The target was a DUF4265 domain-containing protein from Acinetobacter.

Target sequence: MNTSHSVVIKNDVDQEDMKLLTSFIFDTPESDILIFNIYDDVNLDENLLFCMVSLLKGDVFCELFFTNTPNTSPDIFLSKLKKWTLDNEIIFYVSDFNSECDDGCFHRIENGNVTREYLSMDGDDNCFFN

Starting nanobody binder, numbered sequentially along the chain: EVKLVESGGGLVQPGGSLRLSCAASGFKVSNLRMGWYRQTPGKQRDLVADILGGDNTDYGDSVKGRFTISRDNTKNTVYLQMNSLKPEDTAVYYCAARHPGLLEKYYWGQGTQVTVSS

This is the structural model for those sequences.
Amino acid sequence: MNTSHSVVIKNDVDQEDMKLLTSFIFDTPESDILIFNIYDDVNLDENLLFCMVSLLKGDVFCELFFTNTPNTSPDIFLSKLKKWTLDNEIIFYVSDFNSECDDGCFHRIENGNVTREYLSMDGDDNCFFN
Amino acid sequence: EVKLVESGGGLVQPGGSLRLSCAASGFKVSNLRMGWYRQTPGKQRDLVADILGGDNTDYGDSVKGRFTISRDNTKNTVYLQMNSLKPEDTAVYYCAARHPGLLEKYYWGQGTQVTVSS
Repeated sequence: MNTSHSVVIKNDVDQEDMKLLTSFIFDTPESDILIFNIYDDVNLDENLLFCMVSLLKGDVFCELFFTNTPNTSPDIFLSKLKKWTLDNEIIFYVSDFNSECDDGCFHRIENGNVTREYLSMDGDDNCFFN
Repeated sequence: EVKLVESGGGLVQPGGSLRLSCAASGFKVSNLRMGWYRQTPGKQRDLVADILGGDNTDYGDSVKGRFTISRDNTKNTVYLQMNSLKPEDTAVYYCAARHPGLLEKYYWGQGTQVTVSS
């Protein structure tokens, strides 16, 4: 049973950064990872891990949506992101699936620390902190 | 620019079948979560079926076993095969595309009317 995961990244990252991050999160070789966006004409090989990139505007840079991943609990996903932020100057936002927050509430991950922050999105990919 | 055009609606008797088509342009249907929604007057749009990735499908409870969503990536088209139609299936059916993650961005077609009546 495959799960899906999503992370919003505040900082500018390139495709190699996305591959390295994805590889770390899922313990998956970069050669088994496909990075694409909605406009790409790619062959979705079901043997690969999929990382779909959606560029955002405003206060954040992009969303990564992961599918065809190894089974990874939300806790492991969060732990991997926290560990990444210890060695990299990057800020992640992930949804709070434990229902301690209302709609639009995210876990903000920076320097191994998790805090809460509200993030608003409109229909034109604009994302803003409140 | 993303565009979705539905076709295949019409009048059908109870127990009959229809096949809806949704032709997409401006993106590849394999890259987004594609779905069919339906709406009756005065009510919200309800999920009928959606599909993401290979064959990751989901169906509304009232249509499970009767409706099948599929896609043809070569034609960039999504289908809804509707069998064993009932009068309560009467609605405007909308094709939708949405980002599969935390984005709540939907692209909608114009809708096609399905009427199930004797």

All structures, and all gains, losses and neutral effects described here, were computed rather than measured.

The first mutant combined K28R in CDR1 with G54I and D58N in CDR2. The old residues had no assignable contacts, because the starting binder could not be placed reliably. The mutant's predicted interface was far better, and it became the incumbent. Arg28 formed a main-chain hydrogen bond with target Ile38 and lay against Tyr39, Ile54 nestled among target Leu44, Glu46 and Phe50, and Asn58 made no lasting contact. Covering the leucine and phenylalanine with a hydrophobic side chain plausibly helped, although this mutant did not separate the three mutations.

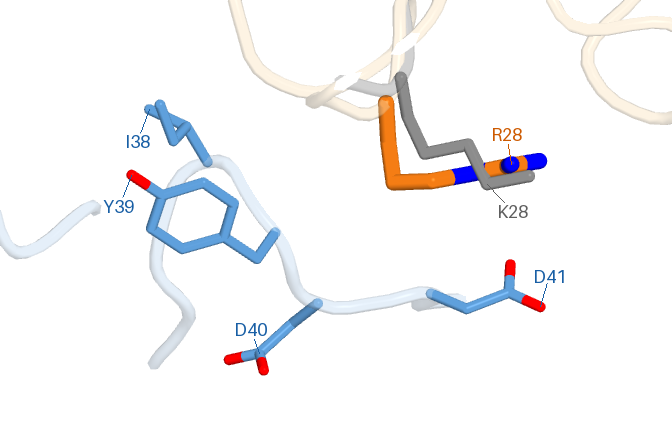
K28R beside target Ile38, Tyr39, Asp40 and Asp41, with the old side chain gray, the new one orange and target residues blue. Dashes in these pictures mark polar contacts in a single prediction; the text goes by what most predictions agree on, which may be fewer bonds.

The next mutant added L52S in CDR2 and K105R in CDR3. Leu52 had touched target Phe65, while Lys105 had met target Gly123 and formed a salt bridge with Asp125. Modeling suggested that the pair enhanced recognition, and both were carried forward. Arg105 kept the salt bridge, Ser52 had no persistent partner, and binder Leu102 left target Ser6. Arginine may pair better with the carboxylate, but the contacts did not clearly explain the gain.

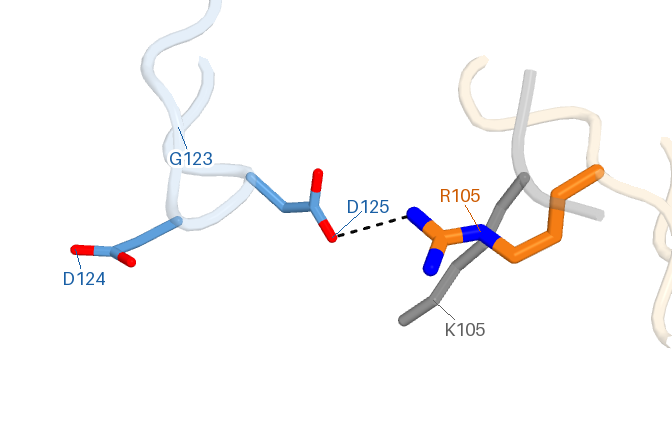
K105R with target Gly123, Asp124 and Asp125.

P100H replaced a CDR3 proline that rested on target Met52 and Phe65. When it was modeled, the complex was destabilized, and the incumbent was retained. His100 reached only Phe65, although binder Leu103 gained contacts with target Ser54, Glu63 and Asp125. The compact, nonpolar proline probably fitted these hydrophobic strand residues better and may also have held the loop in shape.

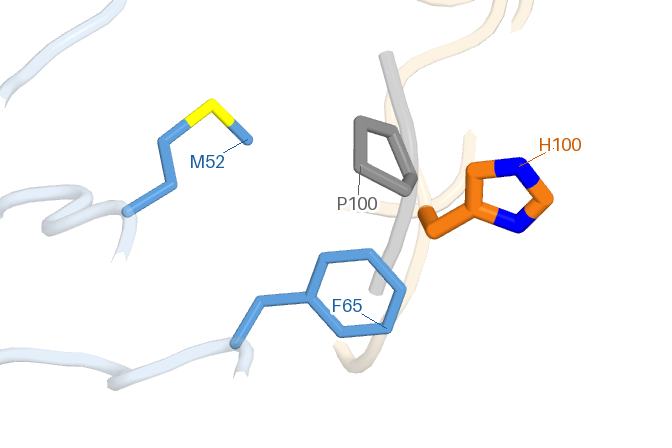
P100H with target Met52 and Phe65.

N31W was then paired with P100V. In CDR1, Asn31 had lain against target Phe36 and Ile38 and hydrogen-bonded to the backbone of Asn37, Ile38 and Asp40; Pro100 had covered target Met52 and Phe65. Computationally, this mutant bound much less favorably than the incumbent. It had no reliable binding orientation. Crowding by tryptophan and loss of the proline ring were both possible causes.

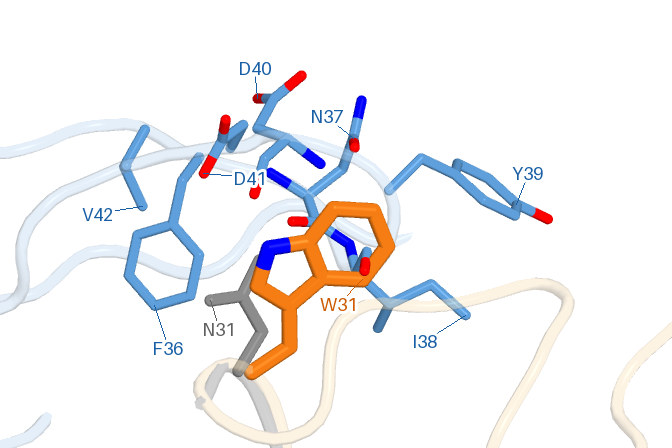
N31W, overlaid on the incumbent's pose, with target residues Phe36 through Val42.

Another mutant carried G26T, P100N and G101V. Besides the proline's contacts with target Met52 and Phe65, Gly26 had grazed target Ile38 and Tyr39, and Gly101 target Glu63 and Phe65. The mutations left the nanobody a far weaker predicted binder. No dependable complex emerged, perhaps because replacing adjacent proline and glycine residues, each with unusual backbone preferences, reshaped CDR3.

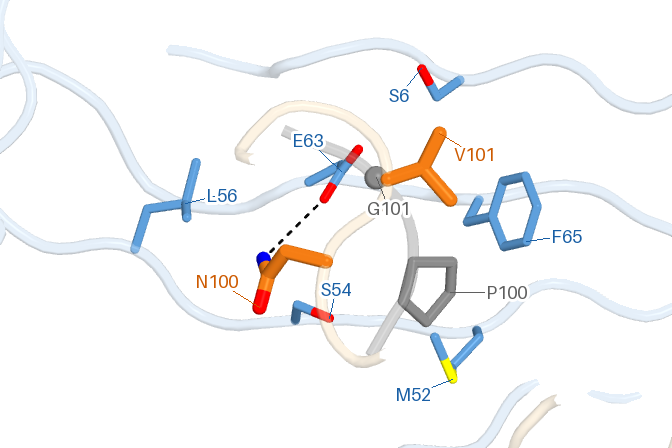
P100N and G101V with target Ser6, Met52, Ser54, Leu56, Glu63 and Phe65.

R28K and P100M altered the arginine beside target Ile38 and Tyr39 and the proline over target Met52 and Phe65. The resulting interface was predicted to be far worse than the incumbent's. Lys28 preserved the main-chain bond but exchanged Tyr39 for target Asp41, and Met100 touched only Phe65. As with histidine, Met52 was lost, suggesting that hydrophobicity could not substitute for proline's shape, though either mutation could have contributed.

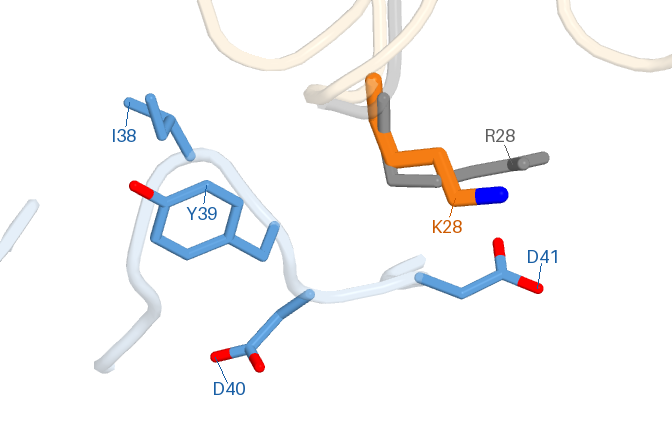
R28K with target Ile38, Tyr39, Asp40 and Asp41.

F27V, H99L and G101R were introduced together. Phe27 had leaned on target Ile38, His99 had brushed target Ile38, Met52 and Ser54, and Gly101 had skimmed target Glu63 and Phe65. The model indicated severely hindered recognition. The mutant could not be positioned with confidence; a smaller residue 27 may have weakened packing, or arginine may not have fitted in place of glycine.

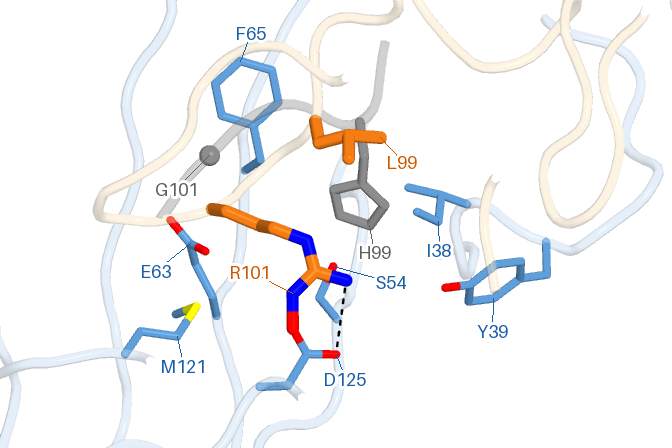
G101R and H99L with target Ile38, Tyr39, Ser54, Glu63, Phe65, Met121 and Asp125.

I54K changed only the CDR2 residue seated among target Leu44, Glu46 and Phe50. The modeled complex was strongly destabilized. Lys54 found no stable partner, despite the acidic Glu46. Binder His99 gained contact with target Ser54, and binder Leu102 with target Ser6 and Val94, but binder Leu32 left target Met52 and the Arg105 salt bridge disappeared. Isoleucine therefore seemed to be a hydrophobic anchor whose loss was felt across the interface.

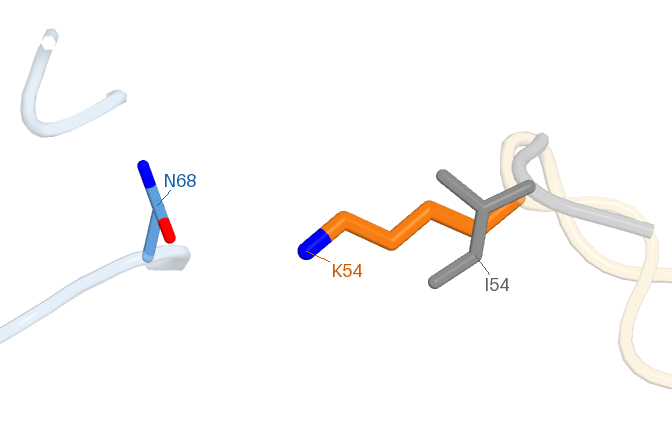
I54K near target Asn68, with the earlier binder overlaid on the mutant's pose.

The following mutant combined F27W, N31I and I54R. Phe27 had contacted target Ile38, Asn31 the target segment from Phe36 to Asp40, and Ile54 target Leu44, Glu46 and Phe50. Its computed binding compared very unfavorably with the incumbent's, and no trustworthy placement was found. Given the lysine result, a charge at binder position 54 was a likely contributor, though the CDR1 mutations could not be judged separately.

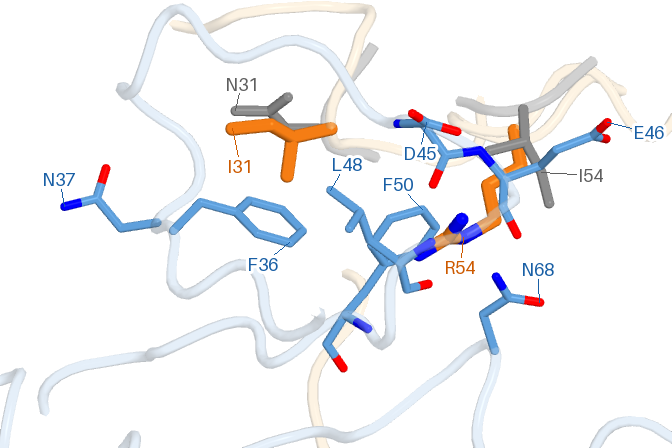
N31I and I54R, overlaid on the incumbent's pose, with target residues including Phe36, Asn37, Glu46 and Phe50.

L102Q and R105Y both lay in CDR3. Leu102 had engaged target Phe106 and Leu119 and made a backbone hydrogen bond to Glu63, while Arg105 had paired with target Asp125. The mutant was expected to be a much weaker binder. Its contacts could not be defined, but placing a polar amide on a hydrophobic patch and removing the aspartate's countercharge could each have been costly.

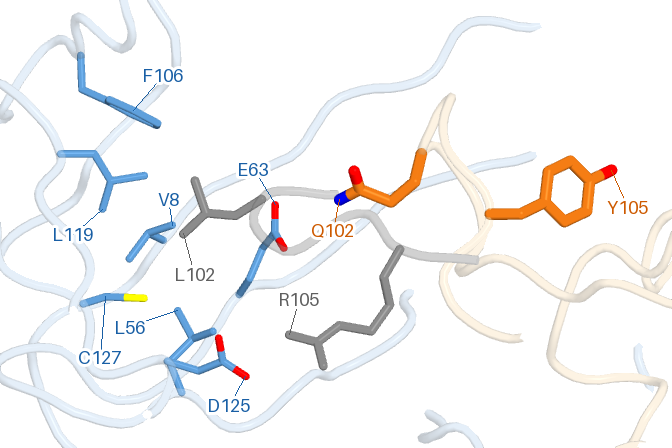
L102Q and R105Y, overlaid on the incumbent's pose, with target residues including Glu63, Phe106, Leu119 and Asp125.

G26K, R28T and R105K replaced two residues adjoining target Ile38 and Tyr39, along with the partner of target Asp125. The predicted interface was poorer than the incumbent's. Lys26 only grazed Tyr39, and Thr28 kept the main-chain bond but traded Tyr39 packing for a hydrogen bond to the backbone of target Asp40. Lys105 scarcely reached Asp125, consistent with arginine being the more dependable partner, although that mutation was not isolated.

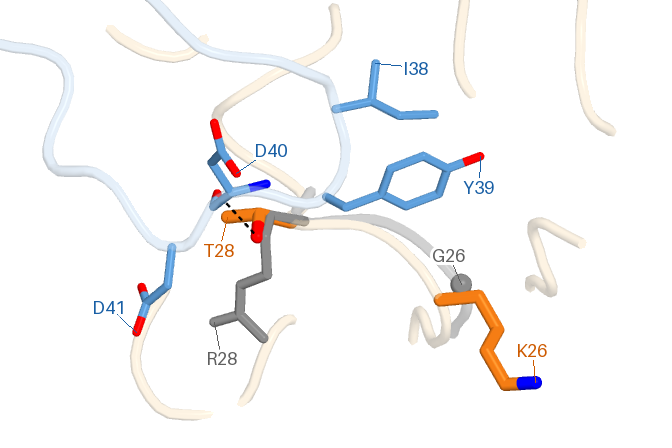
R28T and G26K with target Ile38, Tyr39, Asp40 and Asp41.

N31V removed the amide that bonded to the target backbone at Asn37, Ile38 and Asp40. Modeling suggested that recognition was essentially unaffected, and the incumbent kept Asn31. Val31 lost those bonds but still sat against target Phe36 and Ile38. Binder Arg28 and His99 gained packing with target Asp40 and Ile38, respectively, and binder Ser30 bonded to the backbone of target Val42. Similar size and these additions may have offset the loss.

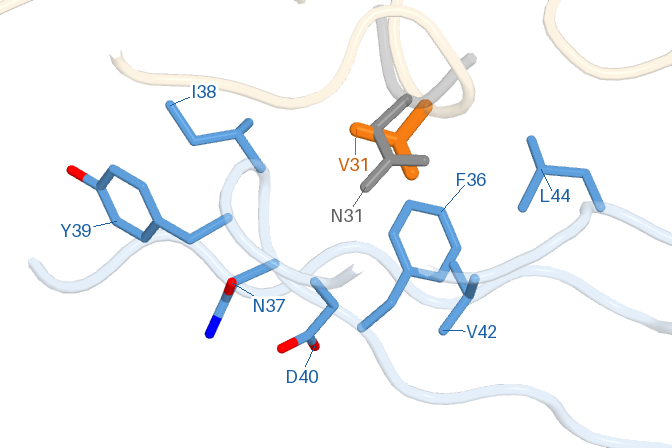
N31V with target residues including Phe36, Asn37, Ile38, Asp40 and Val42.

S30R enlarged a CDR1 residue that had made only glancing contact with target Val42 and Leu44. In the model, the complex became less stable. Arg30 nevertheless hydrogen-bonded to target Asn43 and lay along it and Leu44, while binder His99 and Leu103 gained contacts with target Ile38 and Asp125, respectively. The added contacts did not explain the decline.

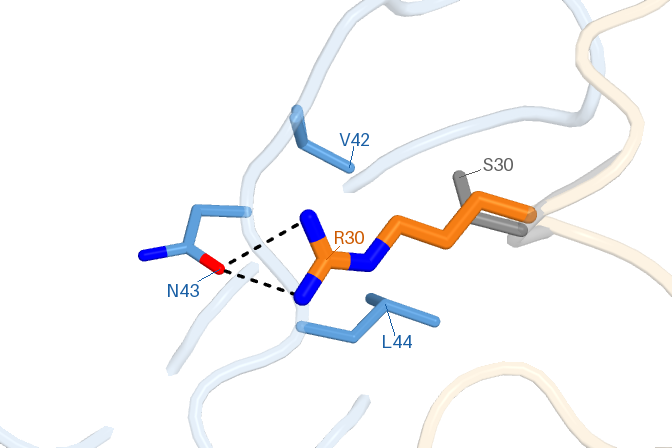
S30R with target Val42, Asn43 and Leu44.

R28Y was combined with H99L. Arg28 had engaged target Ile38 and Tyr39, and His99 had lightly touched target Ile38, Met52 and Ser54. Computationally, the mutant bound less well than the incumbent. Tyr28 retained the main-chain bond and spread over target Tyr39, Asp40 and Asp41, Leu99 remained marginal, and binder Leu103 reached target Asp125. Losing a positive charge near an acidic loop may have mattered, but H99L could equally have been responsible.

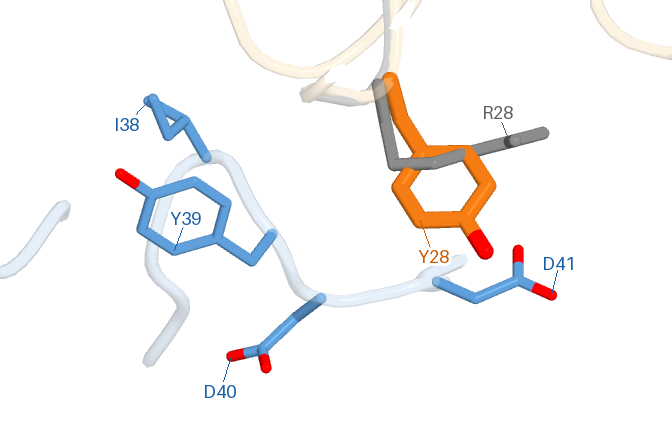
R28Y with target Ile38, Tyr39, Asp40 and Asp41.

R98Y changed a CDR3 residue that had no sustained contact with the target. It left the nanobody a stronger predicted binder, and this mutant became the incumbent. Tyr98 had no sustained contact either, so the benefit was presumably indirect, perhaps through the conformation of the loop.

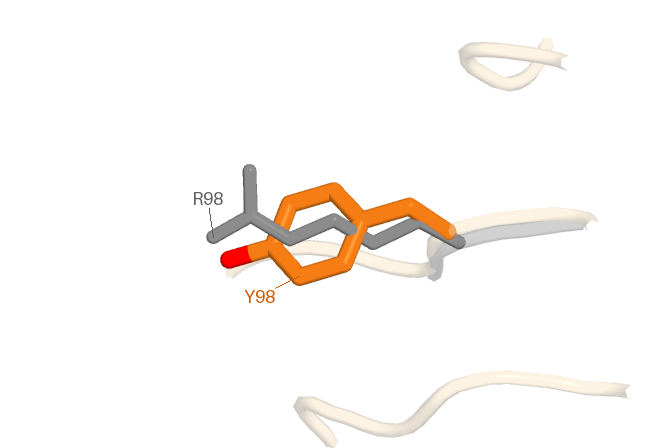
R98Y, with no target residue close enough to be drawn.

N31M, made on this background, replaced the asparagine that touched target Phe36 and Ile38 and bonded to the neighboring backbone. The computed interface was worse than the incumbent's, and the mutation was not kept. Met31 contacted target Phe36, Ile38, Val42 and Leu44 without those bonds. Binder Arg28 gained a salt bridge with target Asp41, but binder Leu32 lost target Met52. Because valine had been tolerated, methionine's length seemed a likelier cause than the missing bonds alone.

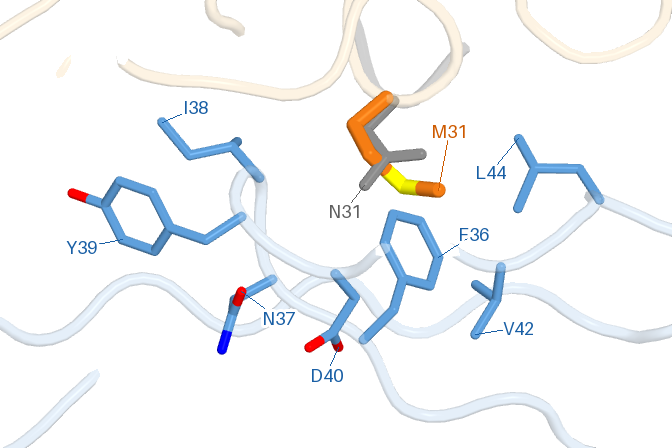
N31M with target residues including Phe36, Ile38, Val42 and Leu44.

The best design overall carried K28R, L52S, G54I, D58N, R98Y and K105R, and its confidently predicted interface ranked far above that of the starting binder.

Final sequence: EVKLVESGGGLVQPGGSLRLSCAASGFRVSNLRMGWYRQTPGKQRDLVADISGIDNTNYGDSVKGRFTISRDNTKNTVYLQMNSLKPEDTAVYYCAAYHPGLLERYYWGQGTQVTVSS

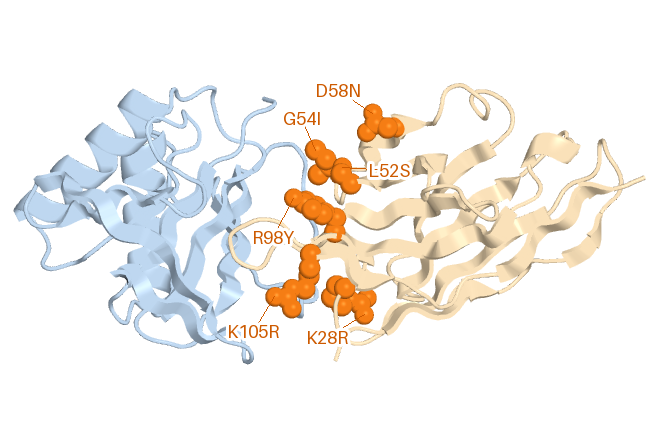
The final complex, with the target pale blue, the binder pale orange and side chains that differ from the start as orange spheres.

Overall, the predictions favored nonpolar packing from all three binder loops, supported by a few polar links. In CDR1, they favored Phe27 and Leu32 against target Ile38, with Leu32 also reaching target Met52; Arg28 bonded through its main chain to target Ile38; and a compact residue 31, asparagine or valine. In CDR2, they favored hydrophobic Ile54 against target Leu44 and Phe50. In CDR3, they favored Pro100 on target Met52 and Phe65, Leu102 among target Leu56, Phe106, Leu119 and Cys127, Leu103 on target Leu56, and Arg105 opposite target Asp125, with tyrosine preferred to arginine at the noncontacting position 98. Single mutations argued against lysine at binder position 54, histidine at 100, arginine at 30 and methionine at 31. Replacing binder Phe27, Arg28, Gly101, Leu102 or Arg105 was also disfavored, but that evidence came only from combined mutations.